# Changing a minibinder against an isochorismatase-like protein

The target is an isochorismatase-like domain-containing protein from the TACK group, possibly a single domain of it.

Target sequence: MINMSFTFNRKLRPGEFNEEYILRKAREQYERGVANFKINPNKTALIVVDMIEEFTKPYYCPSWIPEATKQLPKIRELIQVCRELNVPIIYTYYAFHPSYVDMNPYFKNGWTPLDVFDDYDGPPLFVKESIDQTIKPNYEKDILIAKTSYGAFTNTPLDYILKNLGIDTVIICGTMTNYCCGTTAREAHARGYKVVFGSDITSTDDPELHEAELKTLRRGFALVLTKDQIIEALKGIGEFAEK

Starting binder: DDDDDLDLLTDEEVAKMSPSEKRRHRVEMRKAAWELIEEYVLDPKNSKEFMQLLVGFYYGQSKDETPSEFKKRFKEFKANPIFQKVKKEVDEEN

Here is the predicted structure of the unmutated complex.
């Protein structure tokens, strides 16, 4: 019989619990984070979310996210380290049946990042080849996942892929922080993965919303680290590295 | 000077185009400018002010903008002190 037990470090008595404690505790957790697991590169995969030219270039779609473009060099560096360490690399991109029958229906009835210029007559959009060439996949070794909604797990084989690879930890980078990246972080958390969320390798179109998402994720969903901290941990260096 | 030259059709040539042909040409103008500045855009040290300048250049384009007007705006973008600072820094690193 497997013996599962929880030990709480401290139990509060009624007189110790008040509004000031609640607010102070919450503030500390949003600012400092709570997650303290270590990163094992042998059980970790990198997920590069939606770094596609539809979002990283200004000339195909009205959905360009300039901060995503700025972060391409940092993501490229992390990808190179992952390749050197044999950490699996997974790219997501949008792709649809030609009828769009598999598109998230909300996108037809609400805001969508997937608008295209009227009378578009350029190269095919929403294909794996749209992944920004600055961070070009190795099409033979890397894993490429088409998705039709914000979250990378929803209606995709991502969970099976990660389990078959023996992965228990996912590093999330890409765009947008508070849409596809943040949704993917919550989906990974809901499935029991240890989540590492890259603070300076995710981006969105409002810096206040970026910081607000980081605060939420830091408290309840993820270890929120910079690219440099992630690289150090993957190389066995520093406080987040597994010994 | 070679870095500044955009090889675009003339205003008269574009004026004769269908709406679809004009849209295709607008994509080509934006792409041509990007190819000349890409290395400066990808510098990881770029400031918020530089990114705002870049957004203003690309999203300031109207559907009726002529190639001559686009070339003029591109020259003004490159002459901006914010761009010139980035260009100098990147060029010195190379």
């Amino acid at each position: 019989m497997i013996n599962m037990s929880f030990t709480f470090n401290r139990k509060l008595r009624p007189g110790e619990f008040n509004e000031e404690y609640i607010l102070r505790k919450a503030r500390e957790q949003y600012e400092r984070g709570v997650a303290n697991f270590k990163i094992n590169p042998n059980k970790t995969a990198l997920i590069v979310v939606d770094m596609i030219e539809e979002f990283t270039k200004p000339y195909y779609c009205p959905s360009w996210i300039p901060e995503a473009t700025k972060q391409l060099p940092k993501i490229r560096e992390l990808i190179q380290v992952c390749r050197e360490l044999n950490v699996p690399i997974i790219y997501t991109y949008y792709a649809f049946h030609p009828s769009y029958v598999d598109m998230n229906p909300y996108f037809k009835n609400g805001w969508t990042p997937l608008d295209v210029f009227d009378d578009y007559d350029g190269p095919p959009l929403f294909v794996k080849e749209s992944i920004d060439q600055t961070i070009k996949p190795n099409y033979e070794k890397d894993i490429l996942i088409a998705k039709t909604s914000y979250g990378a797990f929803t209606n995709t084989p991502l969970d099976y892929i990660l389990k078959n690879l023996g992965i228990d930890t996912v590093i999330i980078c890409g765009t947008m922080t508070n849409y596809c990246c943040g949704t993917t972080a919550r989906e990974a958390h809901a499935r029991g993965y240890k989540v590492v969320f890259g603070s300076d390798i995710t981006s969105t179109d409002d810096p206040e919303l970026h910081e607000a998402e980081l605060k939420t994720l830091r408290r309840g969903f993820a270890l929120v680290l910079t690219k440099d901290q992630i690289i150090e941990a993957l190389k066995g260096i520093g406080e987040f590295a597994e010994k | 000077d070679d870095d500044d030259d955009l090889d675009l059709l003339t205003d008269e040539e574009v004026a004769k185009m269908s709406p679809s042909e004009k849209r295709r040409h607008r994509v080509e103008m934006r792409k041509a400018a990007w190819e000349l500045i890409e290395e400066y855009v990808l510098d990881p040290k770029n400031s918020k002010e530089f990114m705002q300048l870049l957004v203003g250049f690309y999203y300031g384009q109207s559907k009726d903008e002529t190639p001559s007007e686009f070339k003029k705006r591109f020259k003004e973008f490159k002459a901006n002190p914010i761009f010139q600072k980035v260009k100098k820094e990147v060029d010195e690193e190379n």

All structures and outcomes here are computed predictions, plausible but untested by experiment.

## Hydrophobic contacts of the binder's second and third helices

What happens when the starting binder, the initial working design, receives p.Leu42Trp and p.Leu54Arg? Computed binding goes down sharply. Leu42, in helix 2, lay against target Thr69, Leu72 and Pro73, and Leu54, in helix 3, against target Trp64. The candidate has no reliable placement. Extra bulk or a charge at these nonpolar contacts could be responsible.

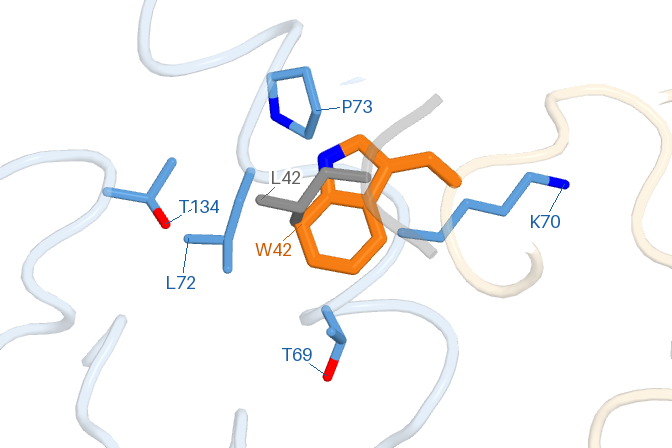
The p.Leu42Trp site near target Thr69, Leu72 and Pro73, with the old side chain gray, the new one orange and target residues blue. Dashes in these pictures mark polar contacts in a single prediction; only those that persist from model to model count as bonds in the text.

How does p.Met51Ile, in helix 3, compare? It scores about level with the working design, which stays in place. Methionine touches target Pro66 and Lys70, while the shorter, branched isoleucine reaches only Pro66. Binder Asn46 gains a hydrogen bond to target Lys70, and binder Tyr59 stops packing on target Trp64.

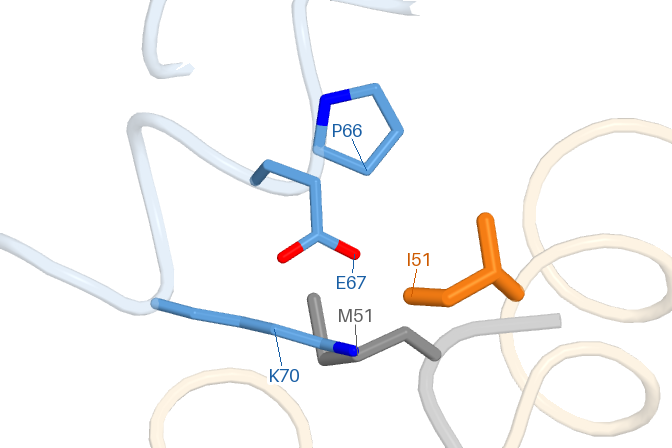
The p.Met51Ile change beside target Pro66, Glu67 and Lys70.

What does p.Trp34Lys do in helix 2? The candidate ranks far lower. Tryptophan spreads across target Lys57, Pro58, Tyr59 and Thr69, whereas with lysine the binder cannot be placed with confidence. A narrow, charged chain is probably a poor substitute for a broad ring.

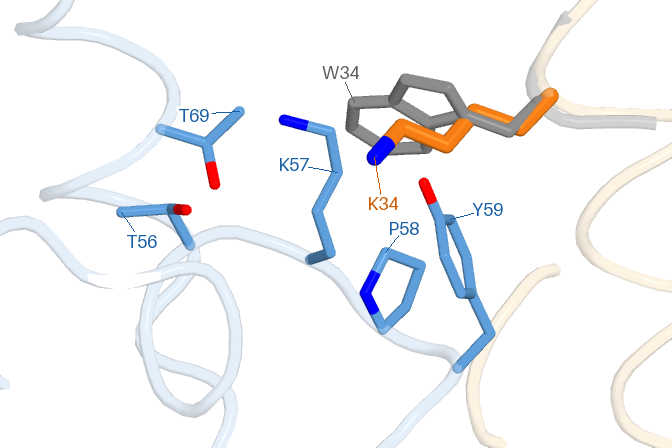
The p.Trp34Lys variant laid onto the earlier pose, near target Lys57, Pro58, Tyr59 and Thr69.

Does p.Glu38Asp, a turn further along, matter? Computed binding is essentially unchanged, and Glu38 stays. Glutamate only grazes target Lys57, and the shorter aspartate makes no lasting contact, so little seems to be lost.

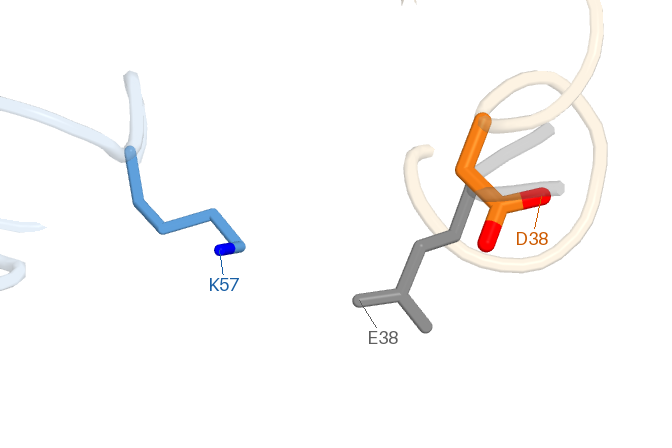
The p.Glu38Asp change beside target Lys57.

What follows from p.Arg30Phe together with p.Val55Leu? The pair is inferior by the score. Arg30, in helix 2, rested on target Tyr59, and Val55, in helix 3, on target Trp64. The new binding arrangement is uncertain, so neither the rigid ring nor the larger leucine can be singled out.

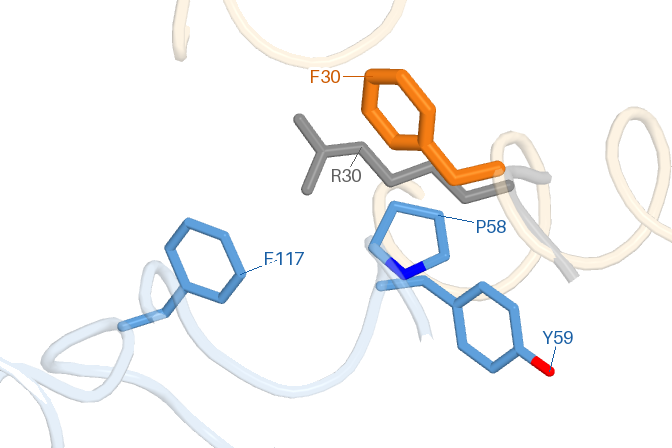
The p.Arg30Phe change near target Pro58, Tyr59 and Phe117.

## The start of helix 2

How does p.Ser20Arg fare? It ranks about the same and is not carried forward. Serine hardly reaches Asp121, in a target loop, while the longer arginine lies against it. Binder Arg24 already forms a salt bridge with that aspartate, perhaps leaving little to gain.

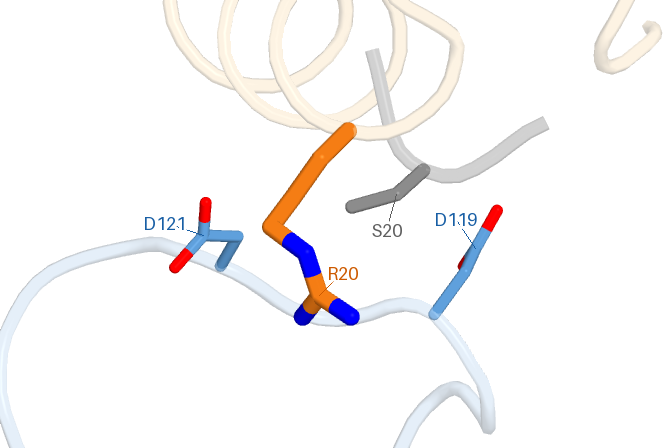
The p.Ser20Arg change near target Asp119 and Asp121.

What if p.Ser20Arg comes with p.Val27Ser? The modelled interaction is about as strong as before, and neither change is kept. Arg20 now forms a salt bridge with target Asp121. Position 27 trades valine's packing on target Tyr60 for a hydrogen bond from serine to the backbone of target Tyr59. The new polar contacts may simply offset the lost packing.

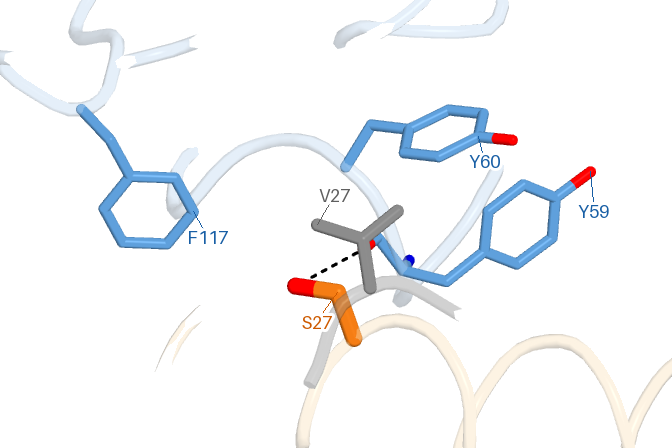
The p.Val27Ser change near target Tyr59, Tyr60 and Phe117.

## Around the target's Lys57 to Tyr59 loop

What is the effect of p.Trp34Leu? Computed binding drops steeply. No dependable pose replaces tryptophan's contacts with target Lys57, Pro58, Tyr59 and Thr69. Leucine is hydrophobic but has no flat ring, which suggests that greasiness alone is insufficient here.

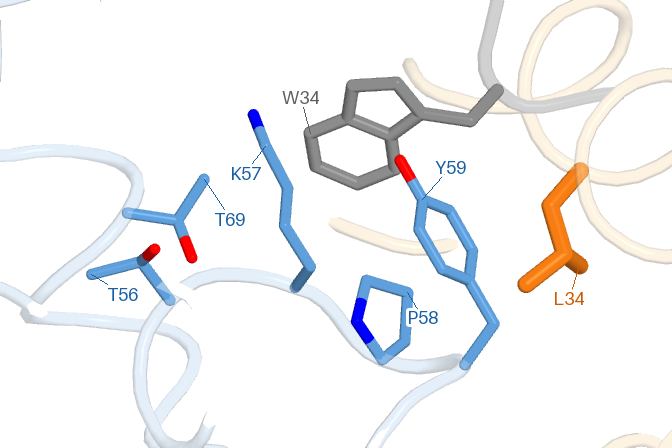
The p.Trp34Leu change near target Lys57, Pro58, Tyr59 and Thr69.

How do p.Trp34Arg and p.Leu42Gln perform together? They score far below the working design, with no convincing placement. Polar side chains replace both the ring on the target's loop and the leucine on target Thr69, Leu72 and Pro73. Either loss of nonpolar surface could account for the result.

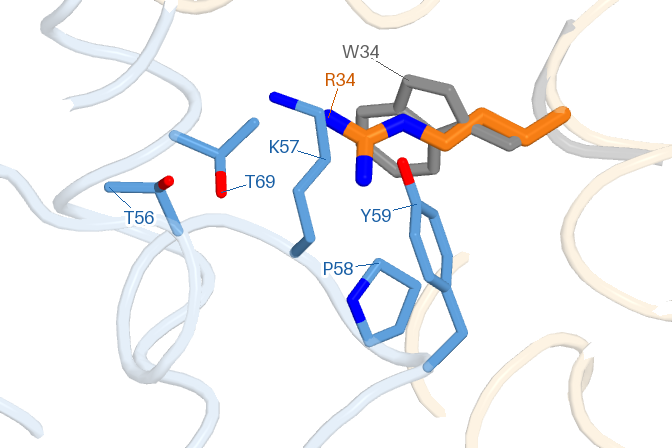
The p.Trp34Arg variant laid onto the earlier pose, near target Lys57, Pro58, Tyr59 and Thr69.

Where does p.Lys31Glu with p.Tyr58Trp rank? It ranks much lower. Binder Lys31, in helix 2, leaned on target Tyr59, and binder Tyr58, in helix 3, on target Pro58. A charge reversal and a larger ring now meet the same loop, but the pose is too uncertain to show which does the harm.

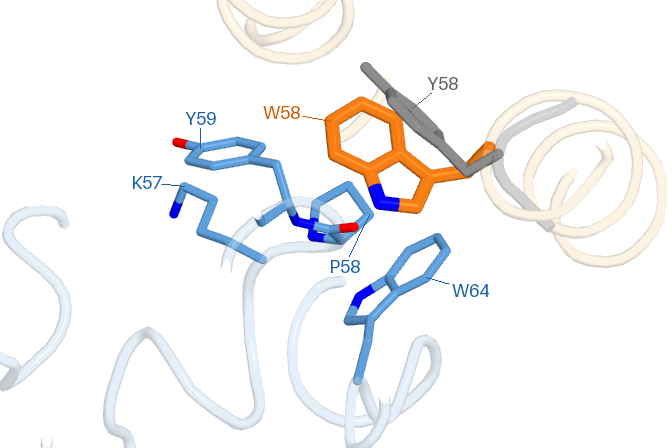
The p.Tyr58Trp variant laid onto the earlier pose, near target Pro58, Tyr59 and Trp64.

## Along the target helix from Pro66 to Pro73

What comes of p.Glu38Ile with p.Met51Leu? The modelled interaction gets weaker, and the binder's position becomes doubtful. Glu38 only brushed target Lys57, while Met51 covered target Pro66 and Lys70. Earlier changes at both positions were tolerated, and the old contacts do not explain this decline.

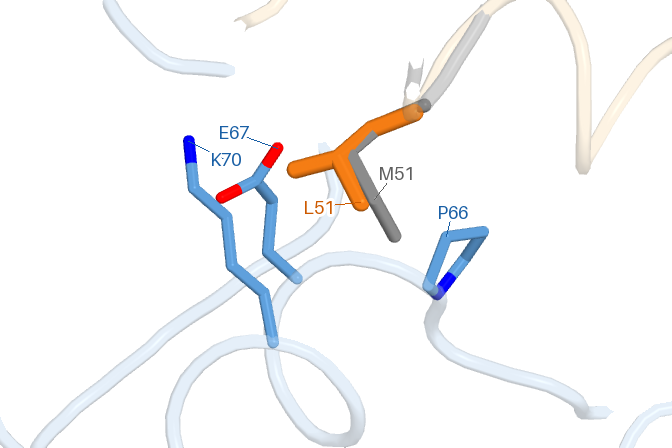
The p.Met51Leu variant laid onto the earlier pose, near target Pro66, Glu67 and Lys70.

What do p.Lys48Asp and p.Val55Thr do in helix 3? Computed binding goes up, and this candidate becomes the working design. Lys48 had no stable contact, while Asp48 sits near target Glu67, a like charge that would not be expected to help. Threonine, valine's size but with a hydroxyl, rests on target Pro66 instead of Trp64. Binder Lys31 also gains a hydrogen bond to target Tyr60. The credit cannot be divided between the two changes.

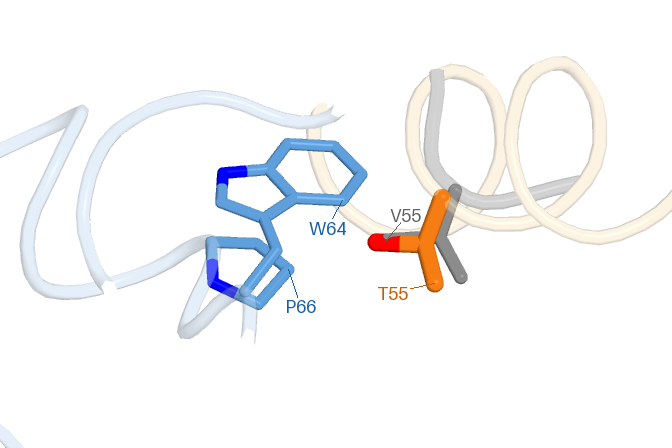
The p.Val55Thr change beside target Trp64 and Pro66.

With Asp48 and Thr55 in place, how do p.Arg24Phe and p.Leu42Arg compare? The candidate is far inferior by the score and lacks a trustworthy pose. Phenylalanine cannot form Arg24's salt bridge with target Asp121, and arginine brings charge to where Leu42 met the nonpolar target Leu72 and Pro73. Both are plausible causes.

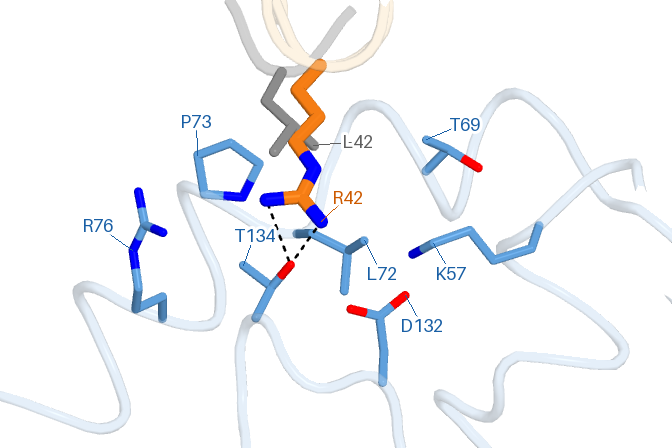
The p.Leu42Arg change near target Leu72, Pro73, Arg76 and Thr134.

What about p.Asn46Tyr, in the loop before helix 3, with the reversal p.Asp48Lys? This candidate scores below the working design. Asn46's backbone hydrogen bond to target Lys70 gives way to tyrosine packing on that lysine, and Lys48 again has no steady partner. Binder Thr55 shifts from target Pro66 to Trp64, and binder Met51 trades target Lys70 for Trp64. Because position 46 also changes, this does not isolate the value of Asp48.

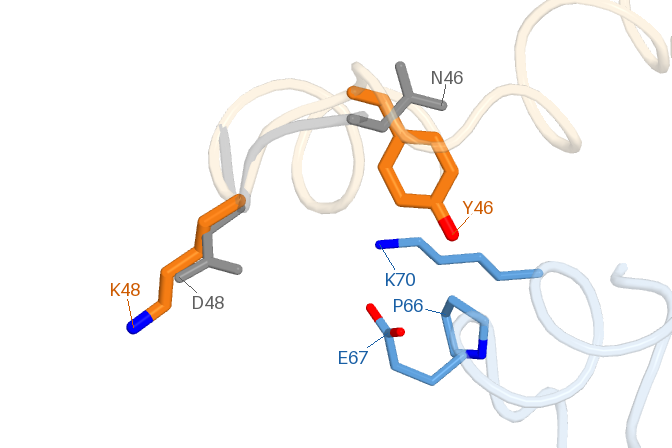
The p.Asn46Tyr and p.Asp48Lys changes near target Pro66, Glu67 and Lys70, with the old binder laid onto the new pose.

## Helix 2 and the loop that follows it

How does p.Trp34Phe affect the working design? The modelled interaction gets stronger, and the change is carried forward. Phenylalanine keeps tryptophan's contacts with target Lys57, Pro58, Tyr59 and Thr69. Binder Tyr59 gains packing on target Cys61, although binder Arg23, Arg30 and Lys31 each lose a contact. Given the lysine, leucine and arginine results, an aromatic ring appears to be what matters, and the smaller one may fit more comfortably.

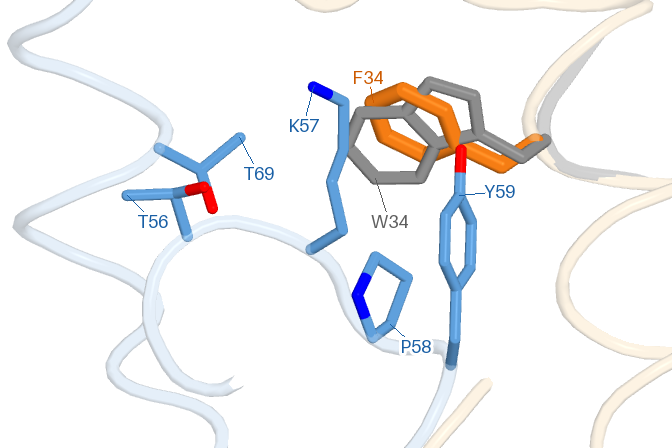
The p.Trp34Phe change near target Lys57, Pro58, Tyr59 and Thr69.

What does p.Leu42Lys do alongside Phe34? It ranks far lower. Leucine packs against target Leu72, Pro73 and Thr134. Lysine still touches Leu72 and Pro73 and hydrogen-bonds to Thr134, but brings its positive charge close to target Arg76. Binder Asp48 also loses a salt bridge with target Lys70 that the working design has. Repulsion may contribute, though the poor showing of every candidate changed at 42 suggests a broader preference for a compact, nonpolar side chain.

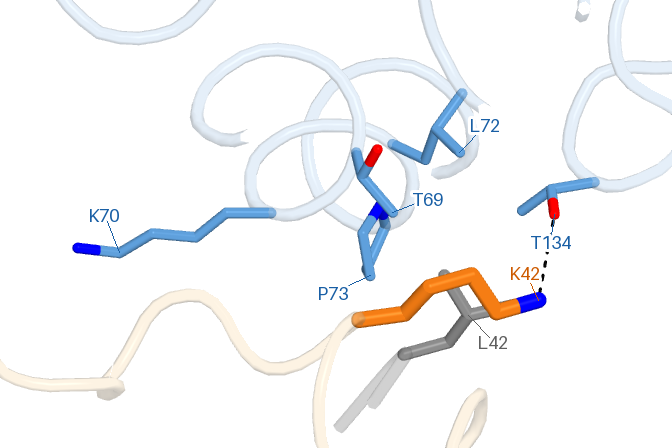
The p.Leu42Lys change near target Leu72, Pro73 and Thr134.

How does p.Asn46Ser turn out? Computed binding goes down a long way. Asparagine makes only glancing contact with target Lys70 in the working design, whereas serine forms a backbone hydrogen bond to it. Binder Arg23 and Val41 gain contacts too, while binder Tyr59 leaves target Cys61. These contacts do not explain so large a fall, although asparagine may help shape the binder's loop.

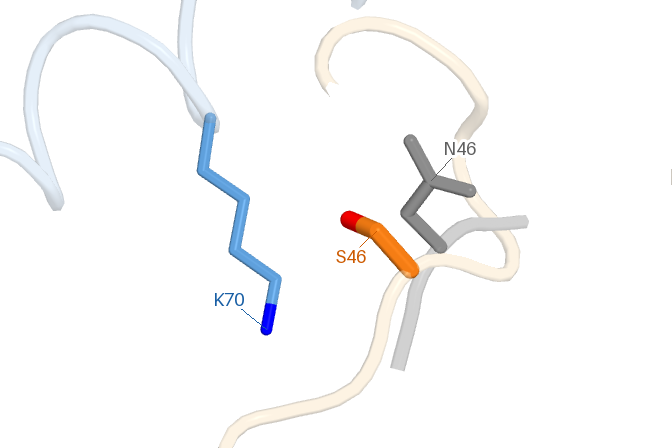
The p.Asn46Ser change beside target Lys70.

## What the target wants

The best design overall carries p.Trp34Phe, p.Lys48Asp and p.Val55Thr. It scores far above the starting binder, and its interface is predicted with confidence.

Final binder: DDDDDLDLLTDEEVAKMSPSEKRRHRVEMRKAAFELIEEYVLDPKNSDEFMQLLTGFYYGQSKDETPSEFKKRFKEFKANPIFQKVKKEVDEEN

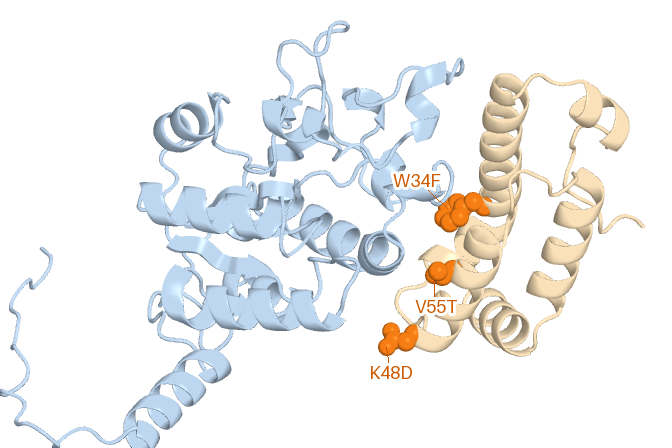
The whole final complex, with the target pale blue, the binder pale orange and side chains that differ from the start as orange spheres.

The predictions favor an aromatic ring at binder position 34, preferably phenylalanine, over target Lys57, Pro58, Tyr59 and Thr69, and leucine at 42 against target Leu72, Pro73 and Thr134. They favor keeping Asn46, and taking Asp48 and Thr55 as a pair, with the aspartate forming a salt bridge to target Lys70 and the threonine resting on target Pro66.

The best model also has binder Arg23 and Arg24 paired with target Asp119 and Asp121, binder Val27, Arg30 and Lys31 on target Tyr59, binder Met51 on target Pro66 and Lys70, and binder Leu54, Tyr58 and Tyr59 around target Trp64. Most of these positions were not tested alone.

The predictions argue against nonaromatic side chains at 34, lysine and probably other polar or bulky residues at 42, and serine at 46. Extra contacts near the edge, such as those of binder Arg20, bring no predicted gain.